# Reshaping a minibinder against Helicobacter fennelliae FeoA

The target is the ferrous iron transporter FeoA-like domain-containing protein of Helicobacter fennelliae.

Target sequence: MQTPNTKNTALITLDKCKKNHRYTIASIAIPNESLRERFISMGITKGADFTLLYTSLKNLTYSIQINCSQIALRKNEAKLINVVEKLCPNTIKSSHK

Starting binder sequence: GYYYKAKQITEKQFEEFFDLAAEYGFTVWIKQKGNLKTLELTNESDKDEGGKYPRILLELEKKGDESIIRVKEVSPKYFDLLEKLIKILAQ

Computed backbone of the complex, before any changes:
């Protein structure tokens, strides 16, 4: 079954995420209340899971998938969203005997 | 109204689109339902104070190997940006 150590990951900002890895939003440090509420209304909220789909070639945008929505975040927005990676034992098992 | 034809829009074209939007201070919000993709570009620095602008709202309808790009909403101050964005998608 799954290993029990999937909870031991460091807090990083969304701009440090890796493509095709899964993350959970830990907090949103955006100081503008209106912008923070807009992000939350679109599903960028504490506890939400997302996958980083890609970063642009110039590293100016970070595209994430949450439910049926995709959001292309600017780097300065991504730097203000704290996340924790979700490590999946299935990924580990598929690459090991 | 105004619409444009494009071939199949590739992931690289969307990356260029997103980067240009970001250079102008826009976040892009994407929703997809079937063959329709709605792109809403908003710039909080330019504000939402004074109402429901400024934003750019595009609708992309995939039809076989072509896409129809409809401009649903655009503030006049962003006409130059819109032209550049459309060129990226319709290249």
């Amino acid at each position: 079954m799954q290993t029990p150590n999937t909870k031991n990951t460091a807090l990083i900002t969304l701009d440090k995420c890796k493509k095709n890895h899964r993350y959970t939003i830990a907090s949103i440090a955006i100081p503008n209340e209106s912008l923070r509420e807009r992000f939350i209304s679109m599903g960028i909220t504490k506890g939400a899971d997302f996958t980083l789909l890609y970063t642009s070639l110039k590293n100016l945008t970070y595209s994430i998938q949450i439910n049926c929505s995709q959001i292309a975040l600017r780097k300065n927005e991504a730097k203000l969203i704290n996340v924790v990676e979700k490590l999946c034992p299935n990924t580990i098992k598929s690459s090991h005997k | 109204g105004y619409y444009y034809k494009a071939k199949q829009i590739t992931e690289k074209q969307f990356e260029e689109f997103f980067d240009l939007a970001a250079e102008y201070g826009f976040t892009v919000w994407i929703k997809q339902k079937g063959n329709l993709k709605t792109l809403e570009l908003t710039n909080e620095s330019d504000k939402d104070e004074g109402g429901k602008y400024p934003r750019i709202l595009l609708e992309l309808e995939k039809k076989g190997d072509e896409s129809i790009i409809r401009v649903k909403e655009v503030s006049p101050k962003y006409f130059d940006l819109l032209e550049k964005l459309i060129k990226i998608l319709a290249q």

Every structure and effect described here comes from comparing computed models, and none has been measured.

## The binder's first helix and nearby loops

Round 1 tries A22T/G25W/F26Q. All three original residues meet the target's Arg74: Ala22 packs against it, Gly25 hydrogen-bonds to it through the backbone, and Phe26 grazes it. The trio is predicted to hurt binding. The variant has no reliable placement on the target, so its contacts are unknown. Glycine allows turns that larger residues resist, which makes its replacement one plausible cause.

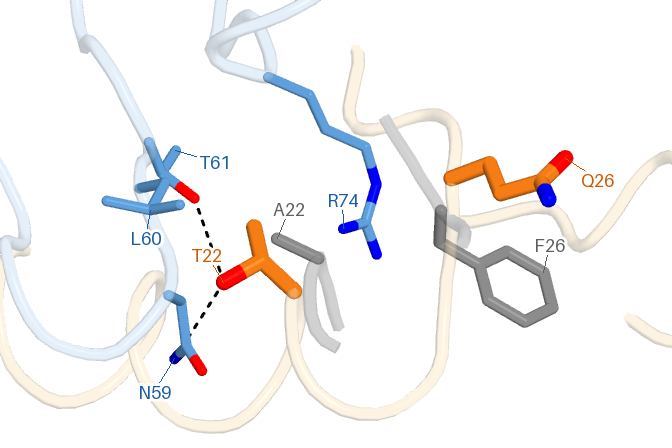
A22T and F26Q near the target's Leu60, Thr61 and Arg74, with old side chains in gray, new ones in orange and target residues in blue. Each close-up shows one of several predicted models, with close polar atoms joined by dashes; a bond that most other predictions lack is treated as absent in the text.

Round 2 changes two of those Arg74 neighbors, Ala22 and Gly25, with A22L/G25D. Relative to the incumbent, the best design so far, the pair weakens the predicted association. Again the pose is uncertain. An aspartate near an arginine looks attractive on paper, but this corner may need small residues more than it needs charge.

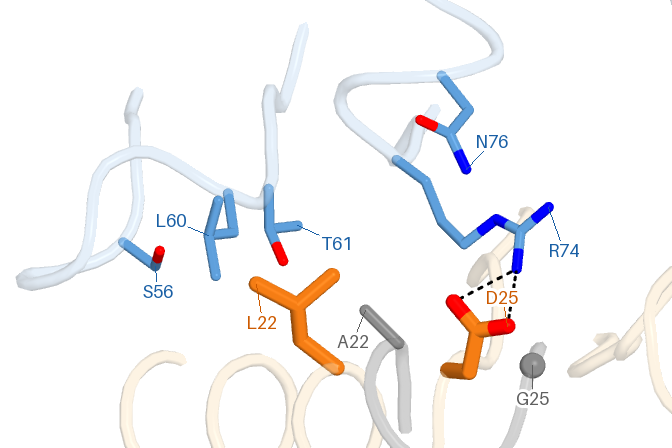
A22L and G25D beside the target's Leu60, Thr61 and Arg74.

Round 3 combines E11D/D19S/E44L. Glu11 brushes the target's Tyr54, while Asp19 hydrogen-bonds to its Ser56 and Thr61 and rests on Leu60. Glu44 lies against the target's Leu35 and forms a salt bridge with Arg74, close to the like-charged Glu77. The combination weakens modelled binding and yields no dependable pose. Serine may be unable to replace Asp19's hydrogen bonds, though no substitution can be singled out.

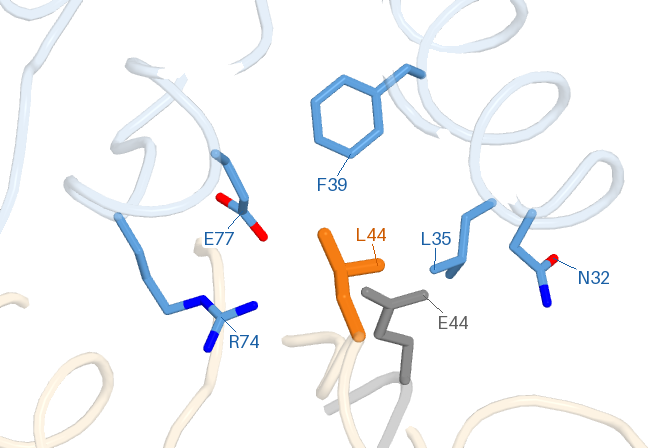
E44L among the target's Leu35, Arg74 and Glu77.

## The binder loop around positions 44 to 48

Round 4 tests K47R, where the lysine has no consistent contact with the target. The substitution is predicted to neither help nor hurt, and the incumbent stays. Arg47 does hydrogen-bond to the target's Ser34, but an exposed bond competes with water and may be worth little.

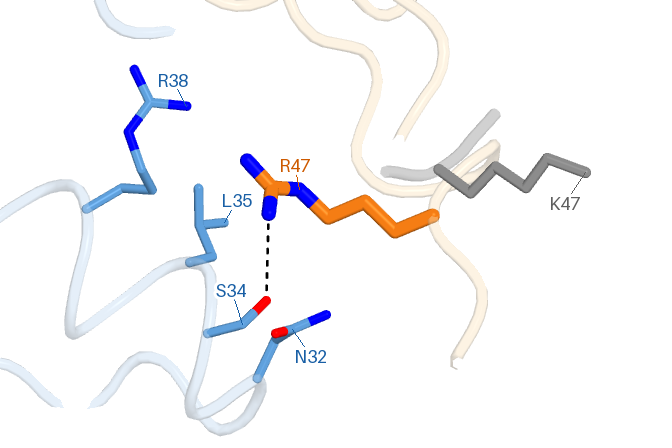
K47R near the target's Ser34, Leu35 and Arg38.

Round 5 makes D48E at the next position, which also lacks a lasting target contact. The computed association is essentially unaltered, and the substitution is not kept. Glu48 finds no regular partner either, so the same charge on a longer side chain apparently changes nothing the target encounters.

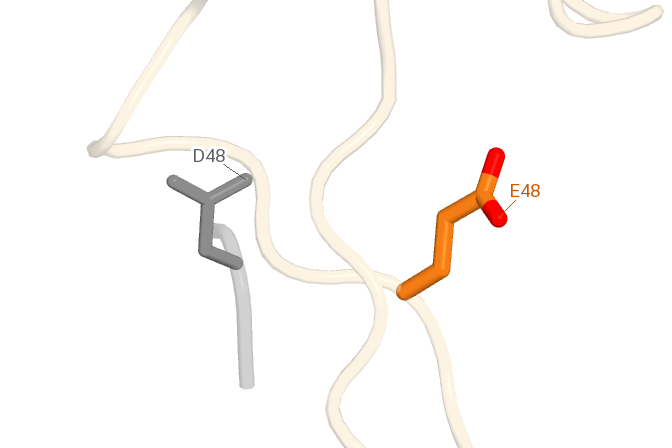
D48E with the old binder laid onto the new pose, and no target residue close enough to draw.

Round 6 tries E44V, removing the glutamate that touches the target's Leu35, pairs with Arg74 and sits near Glu77. Predicted binding improves greatly, and this variant becomes the incumbent. Val44 nestles against the target's Leu35 and Arg38. Elsewhere, the binder's Lys12 and Glu15 reach the target's Leu57 and Thr27 meets Met42, while Trp29 leaves Arg38 and Phe39. A compact nonpolar side chain probably suits this patch, and relief from Glu77's repulsion may outweigh the lost salt bridge. Leucine brought no such gain in round 3, but two other substitutions accompanied it.

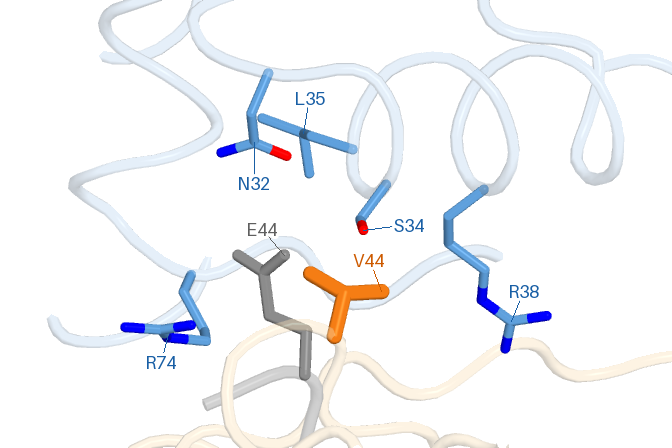
E44V beside the target's Leu35, Arg38 and Arg74.

## The helix face, the second strand and their flanking loops

Round 7 introduces E15Y/D19N/F26Y. In the incumbent, Glu15 lies against the target's Tyr54 and Ser56 and hydrogen-bonds to the Leu57 backbone. Asp19 bonds to Ser56, Thr61 and the Lys58 backbone and touches Leu60, while Phe26 skims Arg74. Together the substitutions hurt predicted binding badly.

Tyr15 keeps only Tyr54, Asn19 bonds to Tyr54 in place of its former partners, and Tyr26 still just skims Arg74. The binder's Glu23 also loses the target's Lys58 and Leu60. The helix seems to have let go of this target loop, and new packing by the binder's Phe18 and Val28 does not compensate.

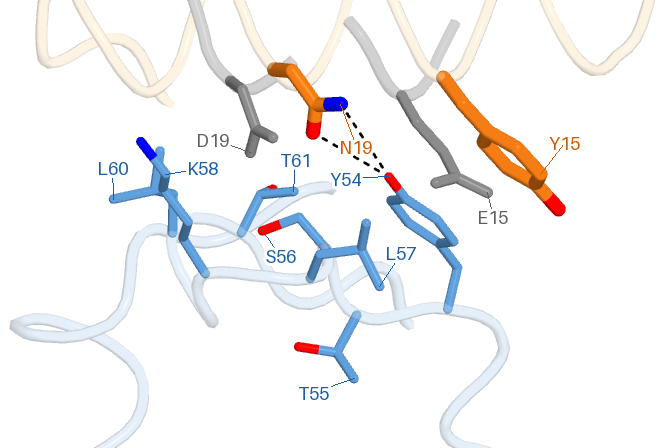
E15Y and D19N facing the target's Tyr54, Ser56, Leu57 and Thr61.

Round 8 tests T27K/E40Q/S45P. Thr27 packs against the target's Met42, Leu73 and Glu77, also hydrogen-bonding to Glu77. Glu40 forms a salt bridge with the target's Arg38, and Ser45 lightly contacts Arg74. Relative to the incumbent, the modelled association is far weaker, with no trustworthy pose. Adding a positive charge and removing a negative one near two target arginines is a likely liability, and proline could also distort the loop.

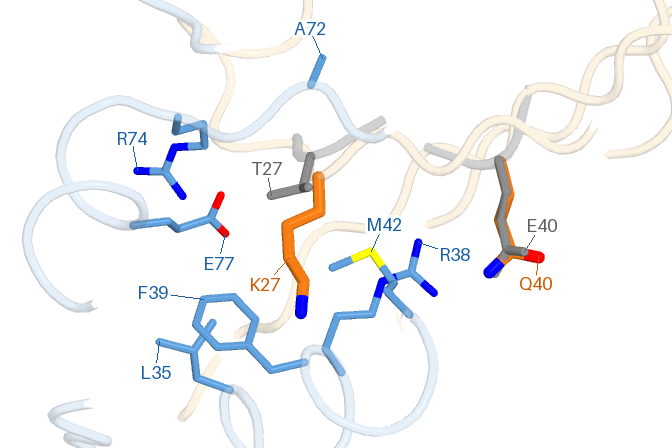
T27K and E40Q near the target's Arg38, Met42 and Glu77, with the variant laid onto the earlier design's pose.

Round 9 pairs A22L/W29T. Ala22 sits against the target's Arg74, while Trp29 covers Ser41, Met42 and Ile71 and hydrogen-bonds to Ser69. Predicted binding weakens sharply, and the model cannot place the variant with confidence. Threonine may be too short and polar to cover Met42, or leucine may crowd Arg74, as it could have in round 2.

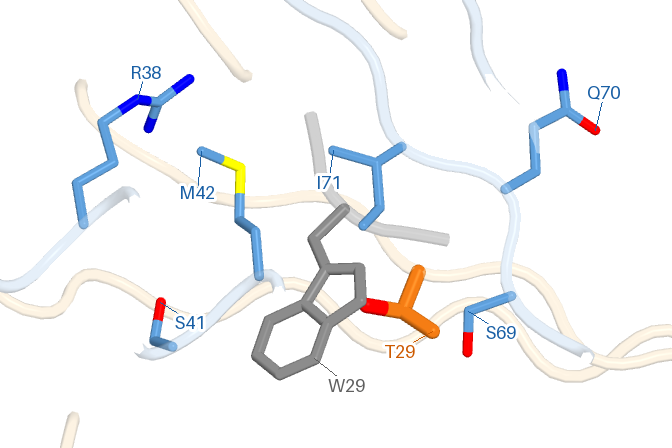
W29T beside the target's Ser41, Met42, Ser69 and Ile71.

Round 10 tries Y53H, replacing a tyrosine that both touches and hydrogen-bonds to the target's Ser34. It makes no appreciable difference to computed binding, so Tyr53 stays in the incumbent. His53 reproduces both interactions, suggesting that either polar ring will serve. The binder's Lys12 loses the target's Leu57 at no evident cost.

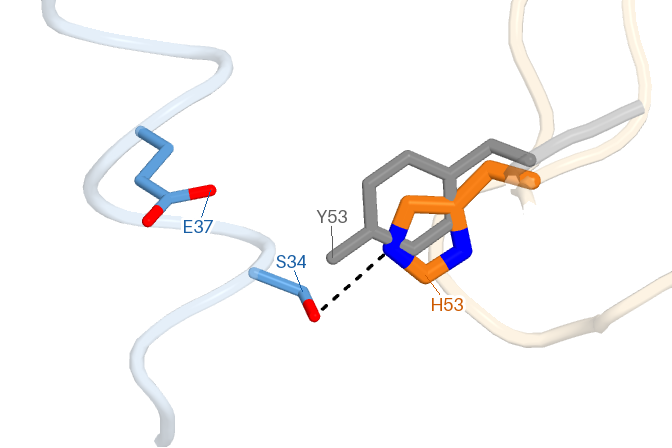
Y53H next to the target's Ser34 and Glu37.

Round 11 takes E15Y by itself, replacing the glutamate that contacts the target's Tyr54, Ser56 and Leu57 backbone. Relative to the incumbent, it greatly weakens the predicted association. Tyr15 retains only Tyr54, and the contact between the binder's Lys12 and the target's Leu57 disappears. A rigid ring probably cannot follow this target loop as a flexible carboxylate does. This substitution alone could account for the decline in round 7.

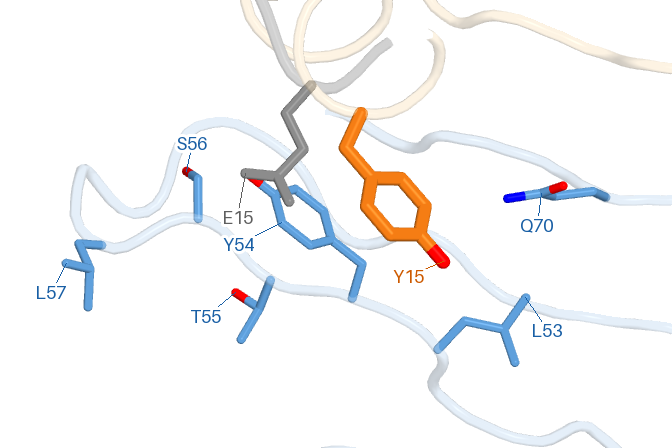
E15Y against the target's Tyr54, Ser56 and Leu57.

Round 12 makes F14V/E23F. Phe14 has only a glancing contact with the target's Tyr54, whereas Glu23 pairs with Lys58 and leans on Leu60. The pair is expected to weaken binding considerably. Val14 remains marginal, Phe23 has no stable partner, and the binder's Lys12 and Thr27 lose packing on the target's Leu57 and Glu77, respectively. The missing salt bridge is the most visible explanation, but shrinking Phe14 might also unsettle the binder's own fold.

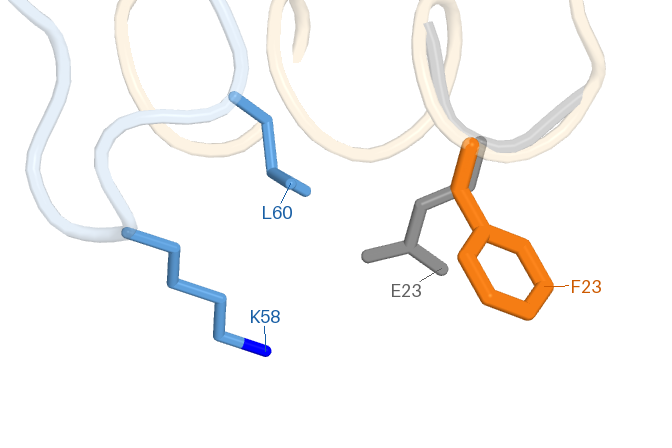
E23F near the target's Lys58 and Leu60.

Round 13 tests T27S/V28I. Thr27 contacts the target's Met42, Leu73 and Glu77, and Val28 shares a backbone hydrogen bond with its Ala72. The substitutions hurt predicted binding. Ile28 preserves the backbone pairing, but Ser27 only brushes its neighbors, and the binder's Lys12 and Asp19 lose contacts with the target's Leu57 and Lys58. In this setting serine seems to give up threonine's packing without a replacement, though the bulkier isoleucine may contribute.

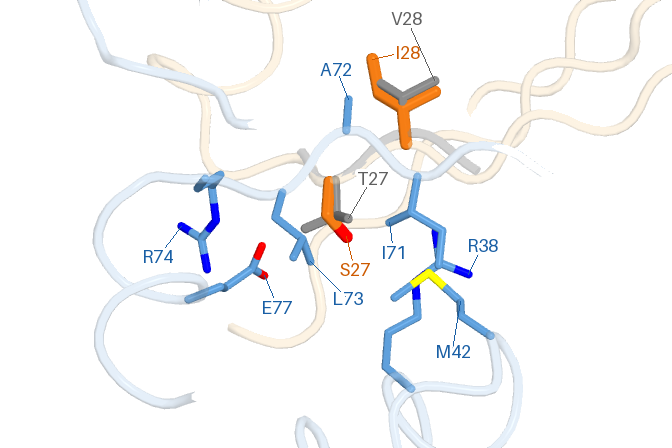
T27S and V28I near the target's Met42, Ala72, Leu73 and Glu77.

Round 14 combines F14Y/E15D/V44P. Phe14 grazes the target's Tyr54, Glu15 spans Tyr54, Ser56 and Leu57, and Val44 rests on Leu35 and Arg38. The modelled association becomes much weaker, and no convincing pose emerges. Aspartate may fall short of the target loop, and proline may bend the binder loop out of position, but these effects cannot be separated.

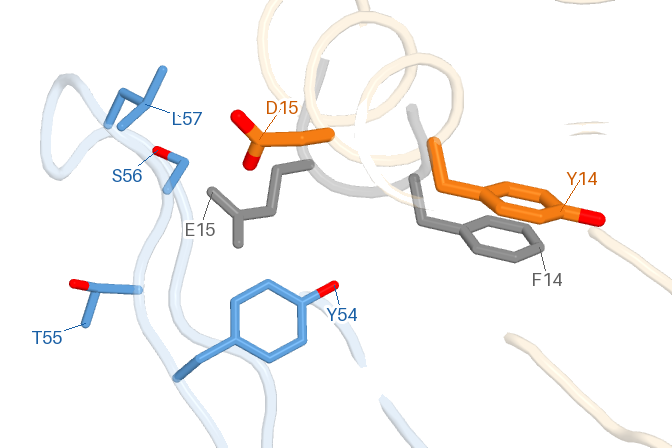
E15D and F14Y beside the target's Tyr54, Ser56 and Leu57.

## The paired strands and their surroundings

Round 15 introduces T27S/W29L/S45D. Thr27 lies against the target's Met42, Leu73 and Glu77, Trp29 contacts Ser41, Met42, Ser69 and Ile71, and Ser45 is at the fringe of Arg74. The set improves predicted binding, and all three substitutions enter the incumbent.

Ser27 now hydrogen-bonds to the target's Arg38 through both backbone and side chain. Leu29 packs against Met42, Asp45 forms a salt bridge with Arg74, and the binder's Val28 settles against Ala72. Leucine may supply the nonpolar cover that threonine lacked in round 9, while Asp45 restores an acidic partner for Arg74 from a different position. Credit belongs to the group, and the contrast with round 13 suggests that serine's value depends on its neighbors.

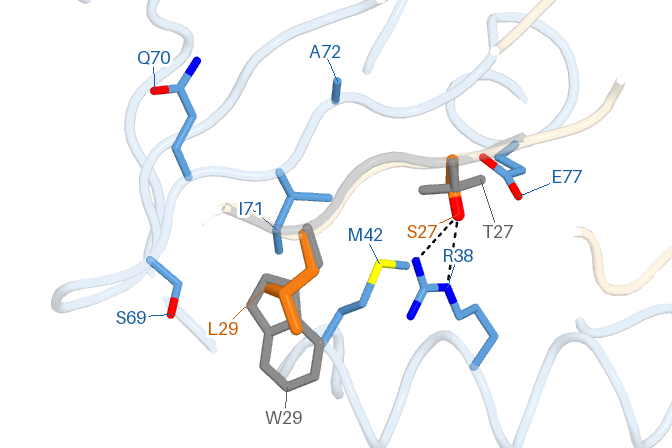
T27S and W29L beside the target's Arg38, Met42 and Ile71.

Round 16 pairs K31Q/Y53H. Lys31 makes only slight contact with the target's Ser69, and Tyr53 touches and hydrogen-bonds to Ser34. The pair is predicted to help binding, and both substitutions are carried forward. Gln31 gains a hydrogen bond to Ser69, while His53 maintains the Ser34 interactions. Y53H alone was neutral in round 10, which points toward glutamine, although that test used an earlier incumbent.

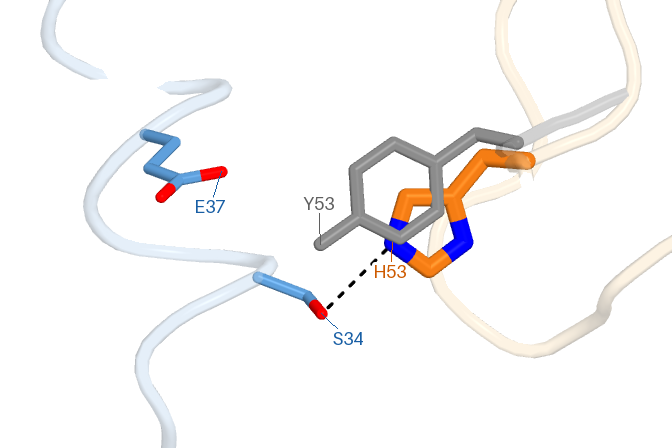
Y53H beside the target's Ser34 and Glu37.

Round 17 tries Q31E on the glutamine bonded to the target's Ser69. The computed association stays about the same, and Gln31 is retained. Glu31 makes the same bond, so reaching the serine hydroxyl appears to matter more than whether the side chain is neutral or acidic.

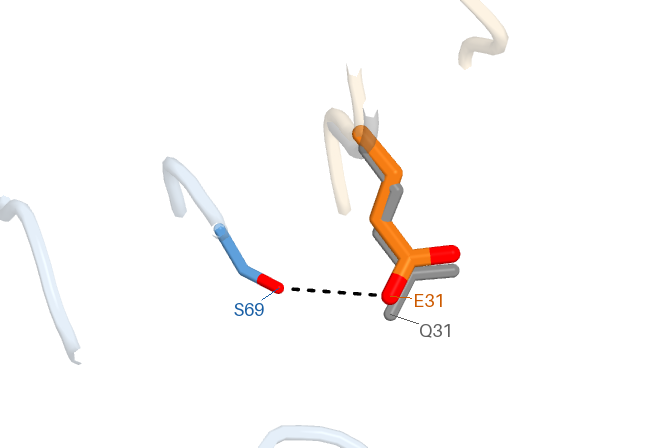
Q31E next to the target's Ser69.

Round 18 tests I30N. Ile30 pairs backbone to backbone with the target's Gln70 and also packs against it. The substitution weakens predicted binding. Asn30 keeps both interactions and adds a hydrogen bond to Gln70. The binder's Phe18 also gains Gln70, while Glu11 loses Tyr54. These contacts do not explain the decline. Isoleucine favors strands far more than asparagine does, so it may hold this edge in better shape.

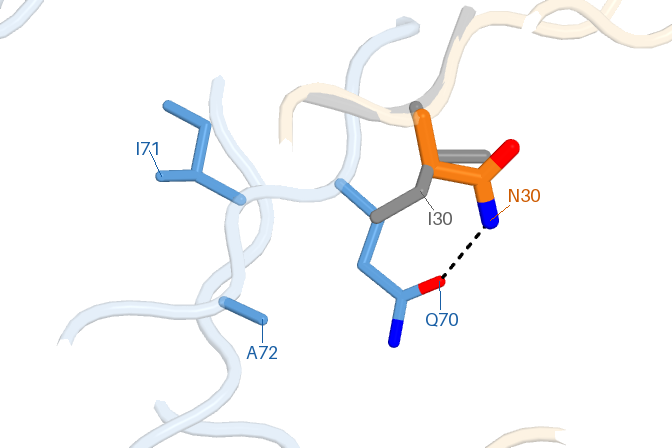
I30N alongside the target's Gln70, Ile71 and Ala72.

Round 19 makes F14A/E23D/S27T. Phe14 skims the target's Tyr54, Glu23 engages Lys58 and Leu60, and Ser27 hydrogen-bonds to Arg38. The combination hurts modelled binding severely and is dropped. Ala14 still skims Tyr54, while the shorter Asp23 loses the salt bridge and hardly reaches Leu60. Thr27 keeps the backbone bond to Arg38 and trades the side-chain bond for contacts with the target's Met42, Leu73 and Glu77. As in round 12, a smaller residue at 14 coincides with loss of the Lys58 salt bridge, so either could be responsible.

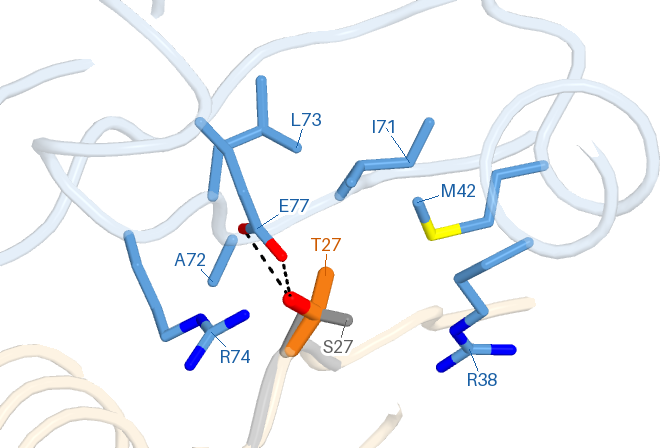
S27T among the target's Arg38, Met42, Leu73 and Glu77.

## What the predictions favor for this target

The best design is the incumbent from round 16, carrying T27S/W29L/K31Q/E44V/S45D/Y53H. It has a confidently modelled interface and is predicted to bind far better than the starting design.

Final binder sequence: GYYYKAKQITEKQFEEFFDLAAEYGFSVLIQQKGNLKTLELTNVDDKDEGGKHPRILLELEKKGDESIIRVKEVSPKYFDLLEKLIKILAQ

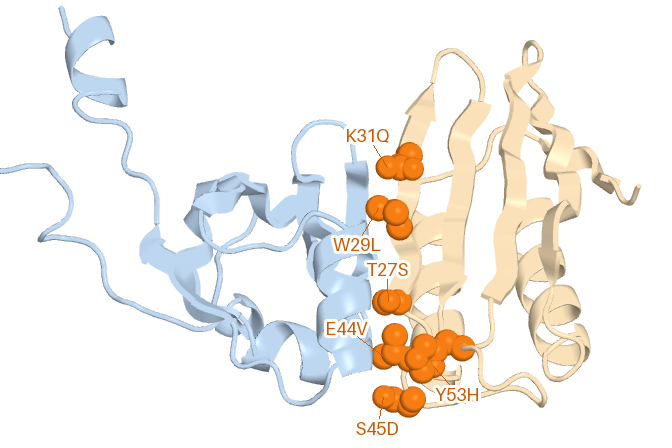
The whole final complex, with the target in pale blue, the binder in pale orange and side chains that differ from the start as orange spheres.

The predictions favor a binder strand that pairs with the target's Gln70 and Ala72, using the strand-forming Val28 and Ile30. Beside them, the preferred set has a small hydroxyl at 27 for the target's Arg38, a leucine at 29 over Met42, and glutamine or glutamate at 31 for Ser69.

Along the binder's helix, the models favor Glu15 at the target's Tyr54, Phe18 against Thr61 and Ala72, Asp19 at Ser56 and Thr61, and the full reach of Glu23 toward Lys58. The target's arginines have acidic partners, Glu40 for Arg38 and Asp45 for Arg74. Position 44 does best with a compact nonpolar valine, the clearest single gain, which ends up against the target's Ser34 and Arg38. Position 53 accepts tyrosine or histidine, and conservative swaps at 47 and 48 matter little.

The clearest things to avoid in these models are tyrosine at 15, asparagine at 30 and glutamate at 44. Enlarging Ala22 or Gly25, shrinking Phe14, replacing Asp19 or Glu23, and putting proline at 44 or 45 also look unfavorable, though each was seen only alongside other substitutions.